Mutating an antibody Fv against a helix-turn-helix regulator

The target is a helix-turn-helix transcriptional regulator from Erysipelothrix.

Target sequence: MELKPLLSVVSDYVNDEIDRNNYTQRQFAKISGISQSTLVKIVSHDEKAGINSRSIDTLLKNTNTSLTELFEKYGEYK

Starting heavy chain (HC) and light chain (LC), each numbered sequentially: VH: QVQLQQSDAELVKPGASVKISCKASGYDLTYYYVHWAKQKPEQGLEWIGYIKAHRGLIKYNEKFKGKATLTADKSSSTAYMQLNSLTSEDSAVYFCKRGSVDHWGQGTTLTVSS VL: DIQMTQSPASLSVSVGETVTITCRASENIKTPLAWYQQKQGKSPQLLVYAYKYLADGVPSRFSGSGSGTQYSLKINSLQSEDFGSYYCQHNYDDQWTFGGGTRLEIK

This is the structural model for those sequences.
């Protein structure tokens, strides 16, 4: 079993959360505690954008989830 | 201005089927979760299901499996809900809603009359 | 499936009063509870997202709170335009469930 890169997993999660909860990117930036510019990098799947682990930690904490949960749901290639 | 336009009110006989449309202008609705809800007079909202056609994702509330069928047409950017074997219990206003923003359709009133 | 119990089902109150509407879930629902307002003959409109954040343009007299299984919408100093129906909604585990609604009527 091959797992997706962390940023792809986080991107899929964030895109799904925005979409299924009816959020704007601005609303989700507020909820997640990350800047809107960082959020744009995450949702665009830009692997060259350079997203630090502190931003990912903040996002996970503020949205009440974990890497374990994210990899269970988004971790496999489709 | 982003809007969801639903098809006009329907008056139909029991046993018939109806197909309600939900159309976006200015973008392709098939890239979004499109939810459907039912509201009977003097009653609350019931979630029917969603479709995200671009990803082939469809989910139904168990109560509506067999009653409702959700589809979408990419070329017209339109989502559809078909309701089968209509009874008076299906008389309600039906709403579509895009999942990523607070855009509700205006509602489609269905009256099933004997 | 997660059940949502909304109370009260209806309220008759006067302008200027403070109102609290409650939703209880059968299980712990995480953050994505929303509150909607619906005027008669209209589509629902978002008031509160992620249980505590006001949607754009919503007056500060509205507030949301809660944790775990219990969530509340509070309306301070009720105005005439606040009468209508209110619904909570969650989307935990990819399911949308609405509360039964609260009809807020003028007394």
């Amino acid at each position: 079993m091959e797992l997706k890169p962390l940023l792809s997993v986080v991107s899929d999660y964030v895109n799904d959360e925005i979409d299924r909860n009816n959020y704007t990117q601005r609303q989700f930036a507020k909820i997640s505690g990350i800047s809107q510019s960082t959020l744009v990098k995450i949702v665009s799947h830009d692997e060259k954008a350079g997203i630090n682990s502190r931003s990912i930690d903040t996002l996970l904490k503020n949205t009440n989830t974990s890497l374990t949960e994210l990899f269970e749901k988004y971790g496999e290639y489709k | 201005q982003v809007q969801l336009q639903q098809s006009d009110a329907e008056l139909v006989k029991p046993g018939a089927s109806v197909k309600i449309s939900c159309k976006a202008s200015g973008y392709d609705l098939t890239y979004y979760y499109v939810h459907w809800a039912k509201q009977k007079p003097e009653q609350g909202l019931e979630w029917i299901g969603y479709i995200k056609a671009h990803r082939g994702l469809i989910k139904y509330n168990e109560k509506f499996k067999g009653k409702a069928t959700l589809t979408a047409d990419k070329s017209s950017s339109t989502a559809y809900m078909q309701l089968n074997s209509l009874t008076s219990e299906d008389s309600a206003v039906y709403f579509c809603k895009r999942g990523s923003v607070d855009h509700w359709g205006q509602g489609t009133t269905l009256t099933v009359s004997s | 499936d997660i059940q949502m119990t909304q109370s009260p089902a209806s309220l008759s109150v006067s302008v200027g009063e403070t109102v609290t509407i409650t939703c209880r879930a059968s299980e712990n629902i995480k953050t994505p509870l929303a509150w909607y307002q619906q005027k008669q003959g209209k589509s629902p409109q978002l008031l509160v997202y992620a249980y505590k954040y006001l949607a754009d343009g919503v007056p500060s007299r509205f507030s949301g709170s809660g944790s775990g299984t219990q969530y509340s919408l509070k309306i301070n100093s009720l105005q005439s335009e606040d009468f209508g129906s209110y619904y909570c909604q969650h989307n935990y585990d990819d399911q949308w469930t609405f509360g039964g609604g609260t009809r807020l009527e003028i007394k």

Every structure and outcome here comes from computational prediction, and none from a laboratory measurement.

1. What does LC A50L + Y53Q do to the starting design, our first reference? The variant comes out far behind in the prediction. In the reference, both CDR-L2 residues rest against target I31, and LC Y53 also lies against target K30. The variant cannot be placed reliably on the target. Crowding by leucine or loss of the aromatic ring could be responsible, but the pair does not separate them.

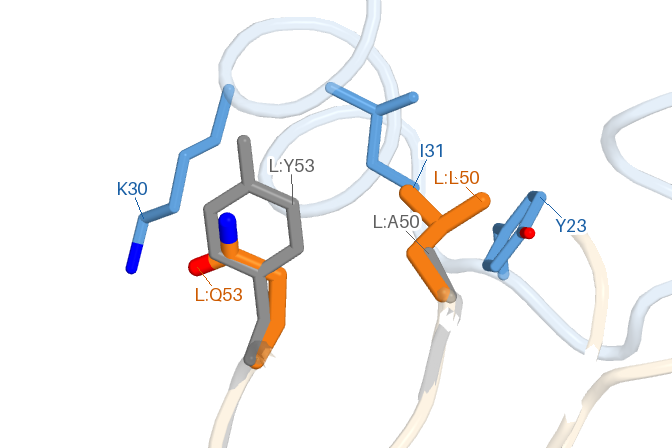
LC A50L + Y53Q laid onto the reference pose, with old side chains in gray, new ones in orange and target Y23, K30 and I31 in blue. The close-ups each come from a single predicted structure, whose polar contacts are dashed; a bond that most other predictions lack is treated as absent in the text.

2. How does HC Y32S + LC Y53W fare? It underperforms badly in silico. HC Y32 has no stable contact to lose, whereas tryptophan enlarges the ring beside target K30 and I31. With no dependable pose for the variant, a poor fit there cannot be told apart from an indirect effect on CDR-H1.

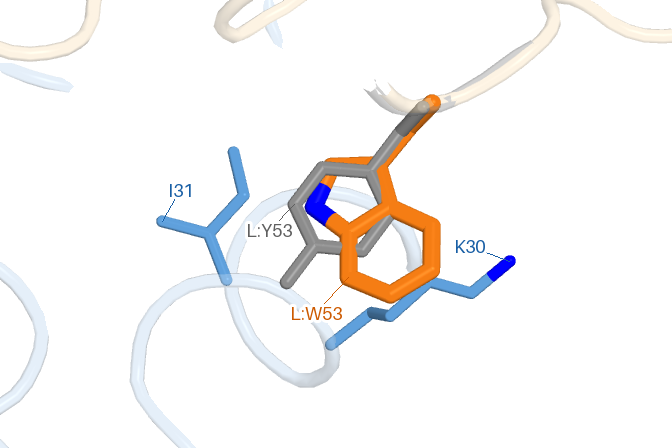
LC Y53W laid onto the reference pose beside target K30 and I31.

3. What follows from HC G99S + S100P in CDR-H3? The modelled interface deteriorates. HC G99 only grazes target R20, N21 and N22, HC S100 grazes N22, and the variant's placement is uncertain. Removing glycine and adding proline both restrict the backbone, so the loop may lose a shape it needs.

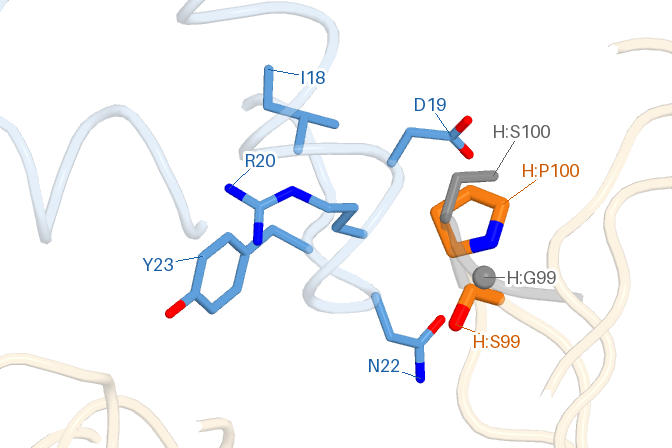
HC G99S + S100P with target I18, D19, R20, N22 and Y23.

4. What about the framework mutation LC Y49R? It is predicted to impair binding severely. The tyrosine sits against target Y23, Q27 and I31, while the arginine variant finds no convincing pose. A flexible, charged side chain is probably a poor substitute for a ring on this largely nonpolar patch.

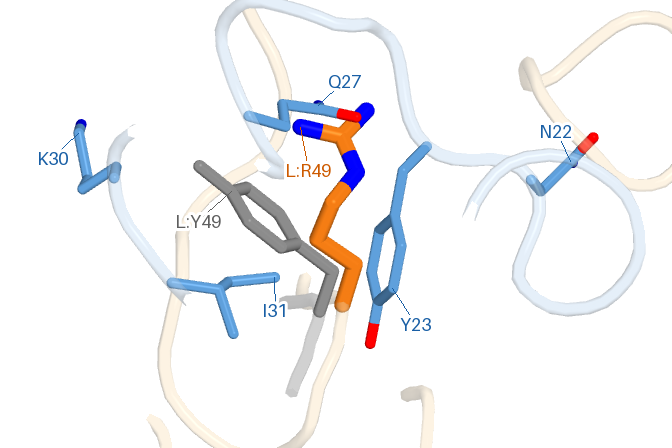
LC Y49R laid onto the reference pose, with target N22, Y23, Q27, K30 and I31.

5. Where does HC Y33P + LC Y53M land? Far behind the reference in the prediction. It removes the tyrosine that leans on target D19 and the one covering target K30 and I31, and no trustworthy pose remains. Proline might also distort CDR-H1, but neither mutation can be blamed alone.

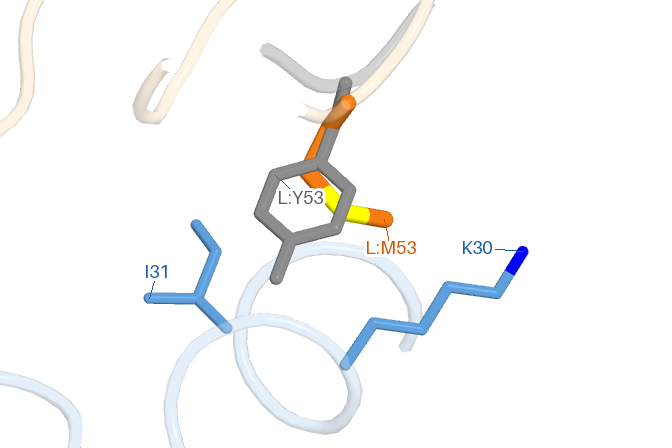
LC Y53M beside target K30 and I31.

6. What happens with LC Y53F? The modelled interface improves, and this variant becomes the reference. Phenylalanine keeps the tyrosine's packing against target K30 and I31 and lacks only its hydroxyl. The contacts alone do not explain the gain, though a less polar ring may better suit isoleucine and the hydrocarbon stretch of lysine.

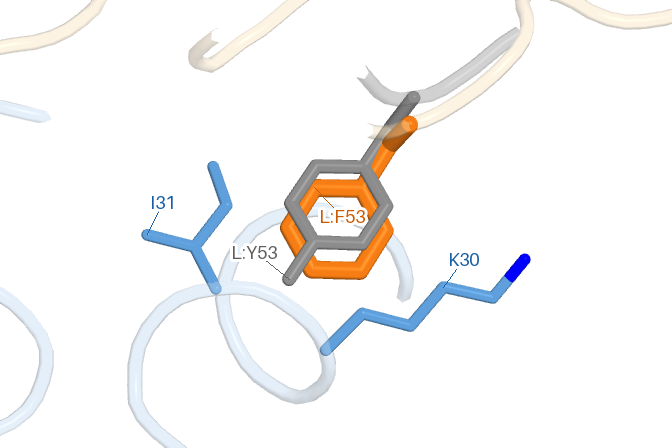
LC Y53F beside target K30 and I31.

7. How does CDR-H3 take HC S100L + D102G? The variant outperforms the reference in silico, and both mutations carry forward. HC S100 hydrogen-bonds to target N21 in the reference; leucine packs against that residue and bonds to it backbone to backbone. Glycine gives up the hydrogen bond and packing of HC D102 with target N22, and only brushes N21 and N22. The loop may settle more snugly around target N21, although each mutation's share is unknown.

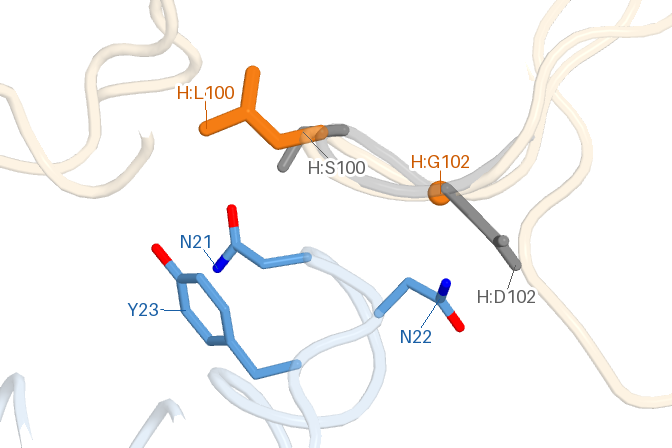
HC S100L + D102G with target N21, N22 and Y23.

8. What does HC L100D change? The modelled interface deteriorates sharply. Aspartate scarcely reaches target N21, losing leucine's packing and backbone bond. Nearby, HC V101 loses its own backbone bond to target N21 and HC R98 lets go of target N22, while HC K52 gains packing on target D19. A charge here seems to unseat the surrounding loop.

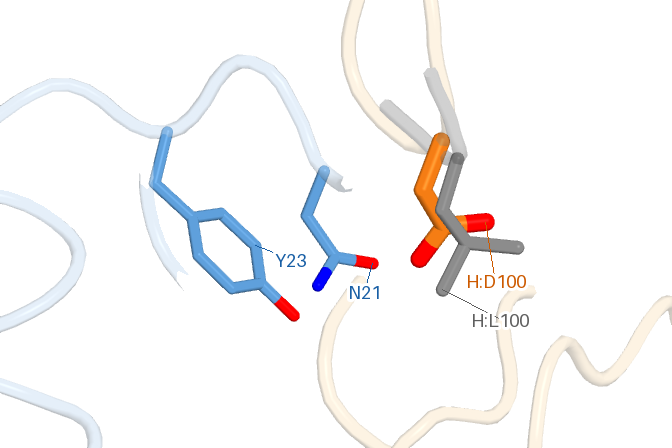
HC L100D with target N21 and Y23.

9. What comes of exchanging positive side chains with LC K30R? The prediction stays about level, and the reference keeps lysine. Either residue forms a salt bridge with target E69, packs against target N64 and hydrogen-bonds to its backbone. Both apparently supply the reach and charge this site can use.

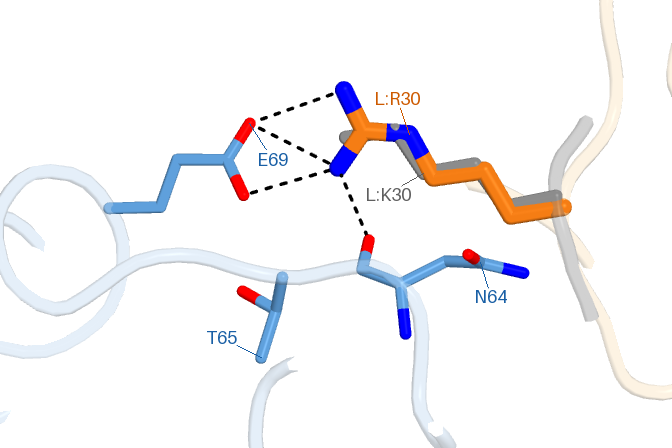
LC K30R with target N64, T65 and E69.

10. How does HC R98S compare with the reference? It comes out behind in the prediction. Arginine hydrogen-bonds to target N22 and lies against it, whereas serine hardly touches it, and HC V101 also loses its packing there. Serine is probably too short to support this edge of the interface.

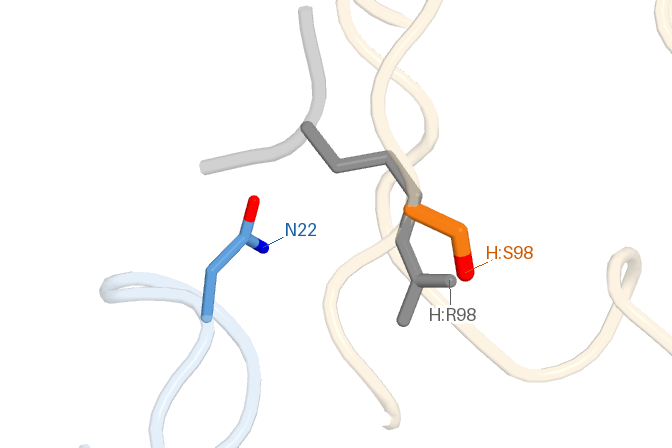
HC R98S beside target N22.

11. What is the effect of LC T31S + P32R in CDR-L1? The pair is predicted to improve binding and joins the reference. The old residues only skim the target. Now LC S31 hydrogen-bonds to target N64, while LC R32 forms a salt bridge with target E17 and hydrogen-bonds to target Y13 and the backbone of T63 and N64. LC W96 gains packing on target R20, and LC K30 loses its bond to the target N64 backbone. The new polar network plausibly explains the gain, though the mutations arrive together.

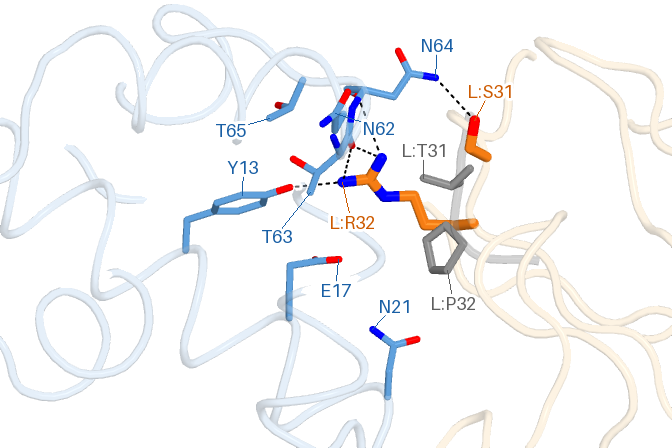
LC T31S + P32R with target Y13, E17, N21, N62, T63, N64 and T65.

12. Where does LC R32V leave the design? It underperforms by a wide margin in silico. Valine makes no lasting contact, so the links to target Y13, E17, T63 and N64 from this position vanish. A new salt bridge from HC R55 to target D16 and a backbone bond from LC K30 to target N64 do not compensate. Since LC S31 stays, this variant isolates the importance of the arginine.

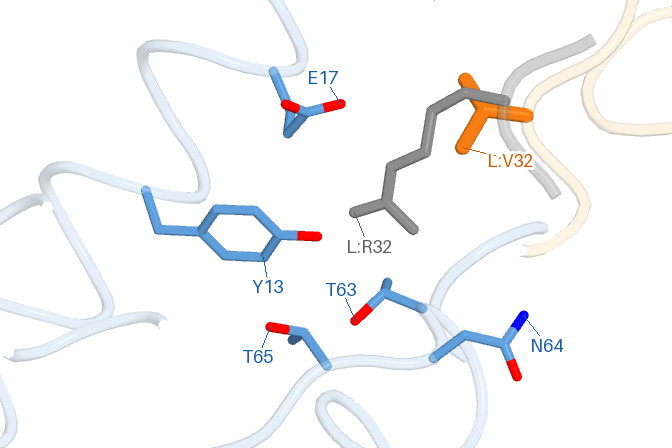
LC R32V with target Y13, E17, T63, N64 and T65.

13. What results from HC V101I + LC F53N? Predicted binding is essentially unchanged, and the reference stands. Isoleucine keeps valine's backbone bond to target N21 and its packing on target Y23. Asparagine largely withdraws from target K30 and I31, while HC L100 gains a backbone-to-backbone bond with target R20. A gain may offset a loss, or the ring may matter less in this setting.

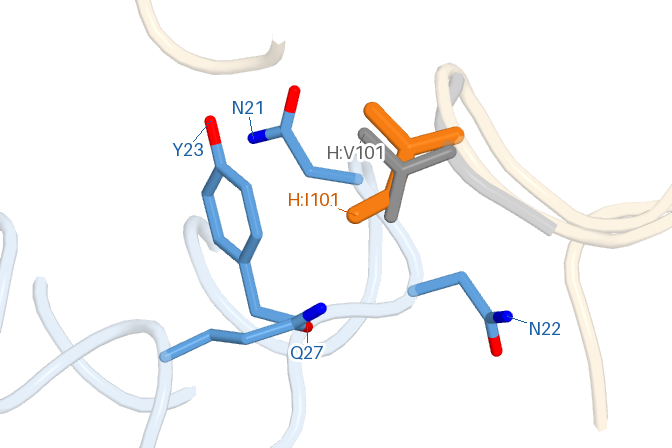
HC V101I with target N21, N22, Y23 and Q27.

14. How does the design respond to LC Y49N? The modelled interface deteriorates. Asparagine still packs against target Y23 and adds a hydrogen bond to it, but no longer covers target Q27 and I31. The breadth of the ring seems worth more than the added bond.

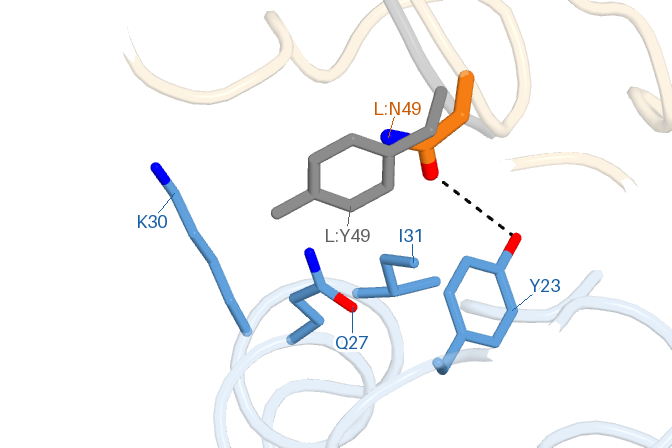
LC Y49N with target Y23, Q27, K30 and I31.

15. What does HC R98L bring? It roughly ties with the reference in silico and is not kept. Leucine loses the hydrogen bond to target N22 but preserves the packing, and HC R55 gains salt bridges with target D16 and D19. Set beside serine in variant 10, this suggests that bulk matters more than charge here, although the new bridges may mask a cost.

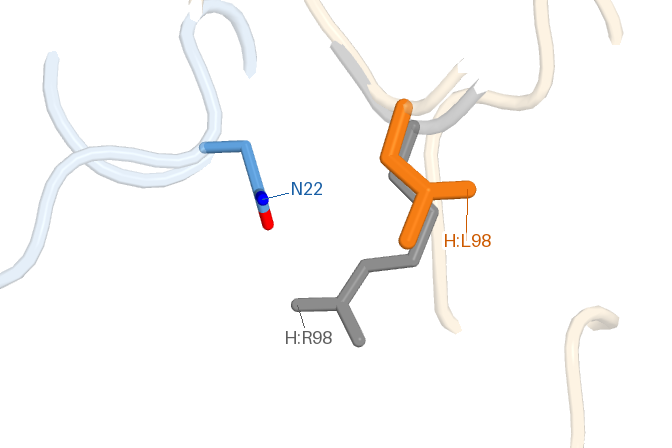
HC R98L beside target N22.

16. How does LC K30L + R32K turn out? It is predicted to impair binding. Leucine stays against target N64 and makes a backbone hydrogen bond to it, but cannot keep the salt bridge with target E69. Lysine only grazes target E17 and T63, and LC S31 loses its bond to target N64. Lysine's amine may be unable to replace arginine's broad, hydrogen-bonding tip, but the lost E69 bridge could also contribute.

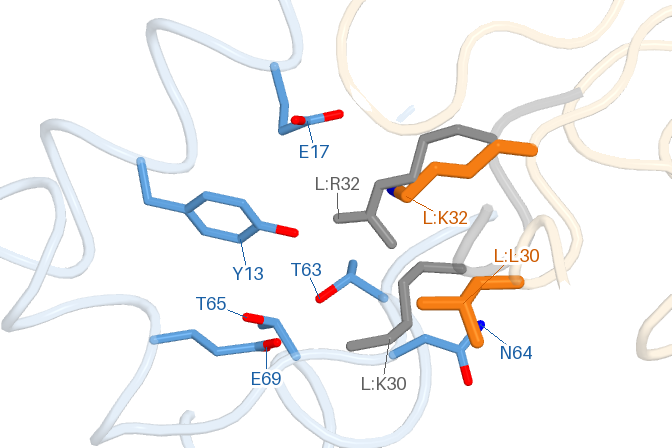
LC K30L + R32K with target Y13, E17, T63, N64, T65 and E69.

17. What happens with LC Y49N + D94N? The variant comes out far behind in the prediction. LC N49 again bonds to and packs against target Y23 while abandoning Q27 and I31. The faint contact of LC D94 with target R20 disappears, as does the backbone bond from LC N91 to R20. The drop exceeds that of LC Y49N alone, hinting that the aspartate's charge helps hold CDR-L3 near the target arginine.

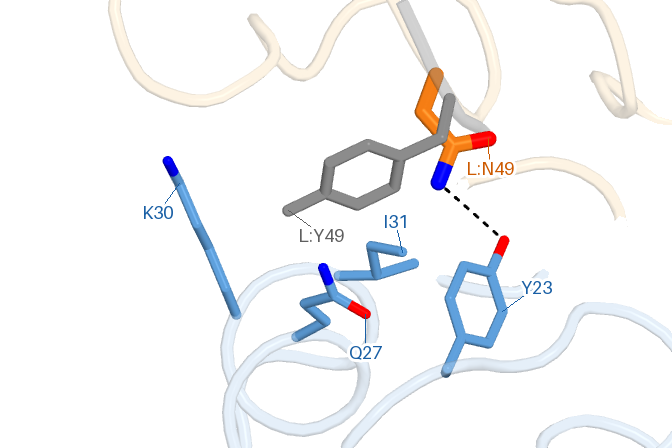
LC Y49N beside target Y23, Q27, K30 and I31.

18. What does LC Y92L do? The prediction hardly moves, and the reference is retained. Tyrosine only brushes target E69, and leucine has no persistent contact. Packing of HC R98 on target N22 is lost, as are the links from LC N91 and W96 to target R20. The contacts do not explain why those losses cost so little.

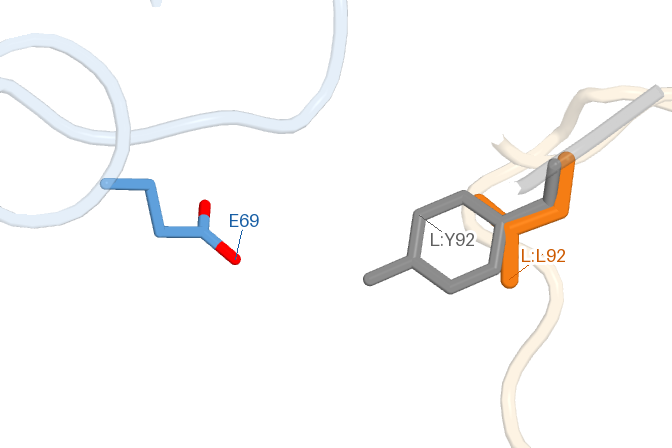
LC Y92L beside target E69.

The best design overall is variant 11, which carries HC S100L + D102G and LC T31S + P32R + Y53F. It comes out far ahead of the starting design in the prediction, and its interface is modelled with confidence.

Final sequences: VH: QVQLQQSDAELVKPGASVKISCKASGYDLTYYYVHWAKQKPEQGLEWIGYIKAHRGLIKYNEKFKGKATLTADKSSSTAYMQLNSLTSEDSAVYFCKRGLVGHWGQGTTLTVSS VL: DIQMTQSPASLSVSVGETVTITCRASENIKSRLAWYQQKQGKSPQLLVYAYKFLADGVPSRFSGSGSGTQYSLKINSLQSEDFGSYYCQHNYDDQWTFGGGTRLEIK

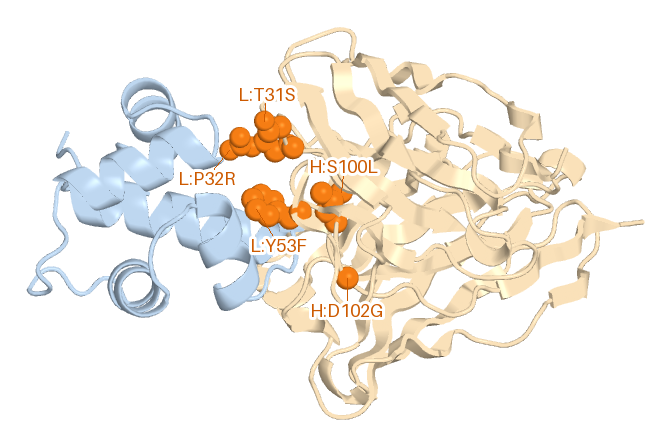
The whole final complex, with the target in pale blue, the binder in pale orange and side chains that differ from the start as orange spheres.

What does this target want from a binder? The predictions favor arginine at LC 32, reaching target E17, Y13 and the backbone of T63 and N64. Beside it, LC S31 bonds to target N64, and either lysine or arginine at LC 30 pairs with target E69. Over target Y23, Q27 and I31, they favor the broad tyrosine ring at LC 49, next to a small LC A50. Phenylalanine is preferred to tyrosine at LC 53, although asparagine is tolerated alongside HC V101I.

Around target N21, N22 and Y23, the favored CDR-H3 combines backbone hydrogen bonds with packing: leucine at HC 100 together with glycine at HC 102, valine or isoleucine at HC 101, and a sizable residue such as arginine or leucine at HC 98. HC Y33 and K52 and LC N91 and W96 complete the modelled interface around target D19 to N21, though none is tested alone.

The predictions argue against aspartate at HC 100, serine at HC 98, valine at LC 32, and arginine or asparagine at LC 49. New prolines in the HC loops and leucine at LC 50 also call for caution, with the evidence coming only from paired mutations.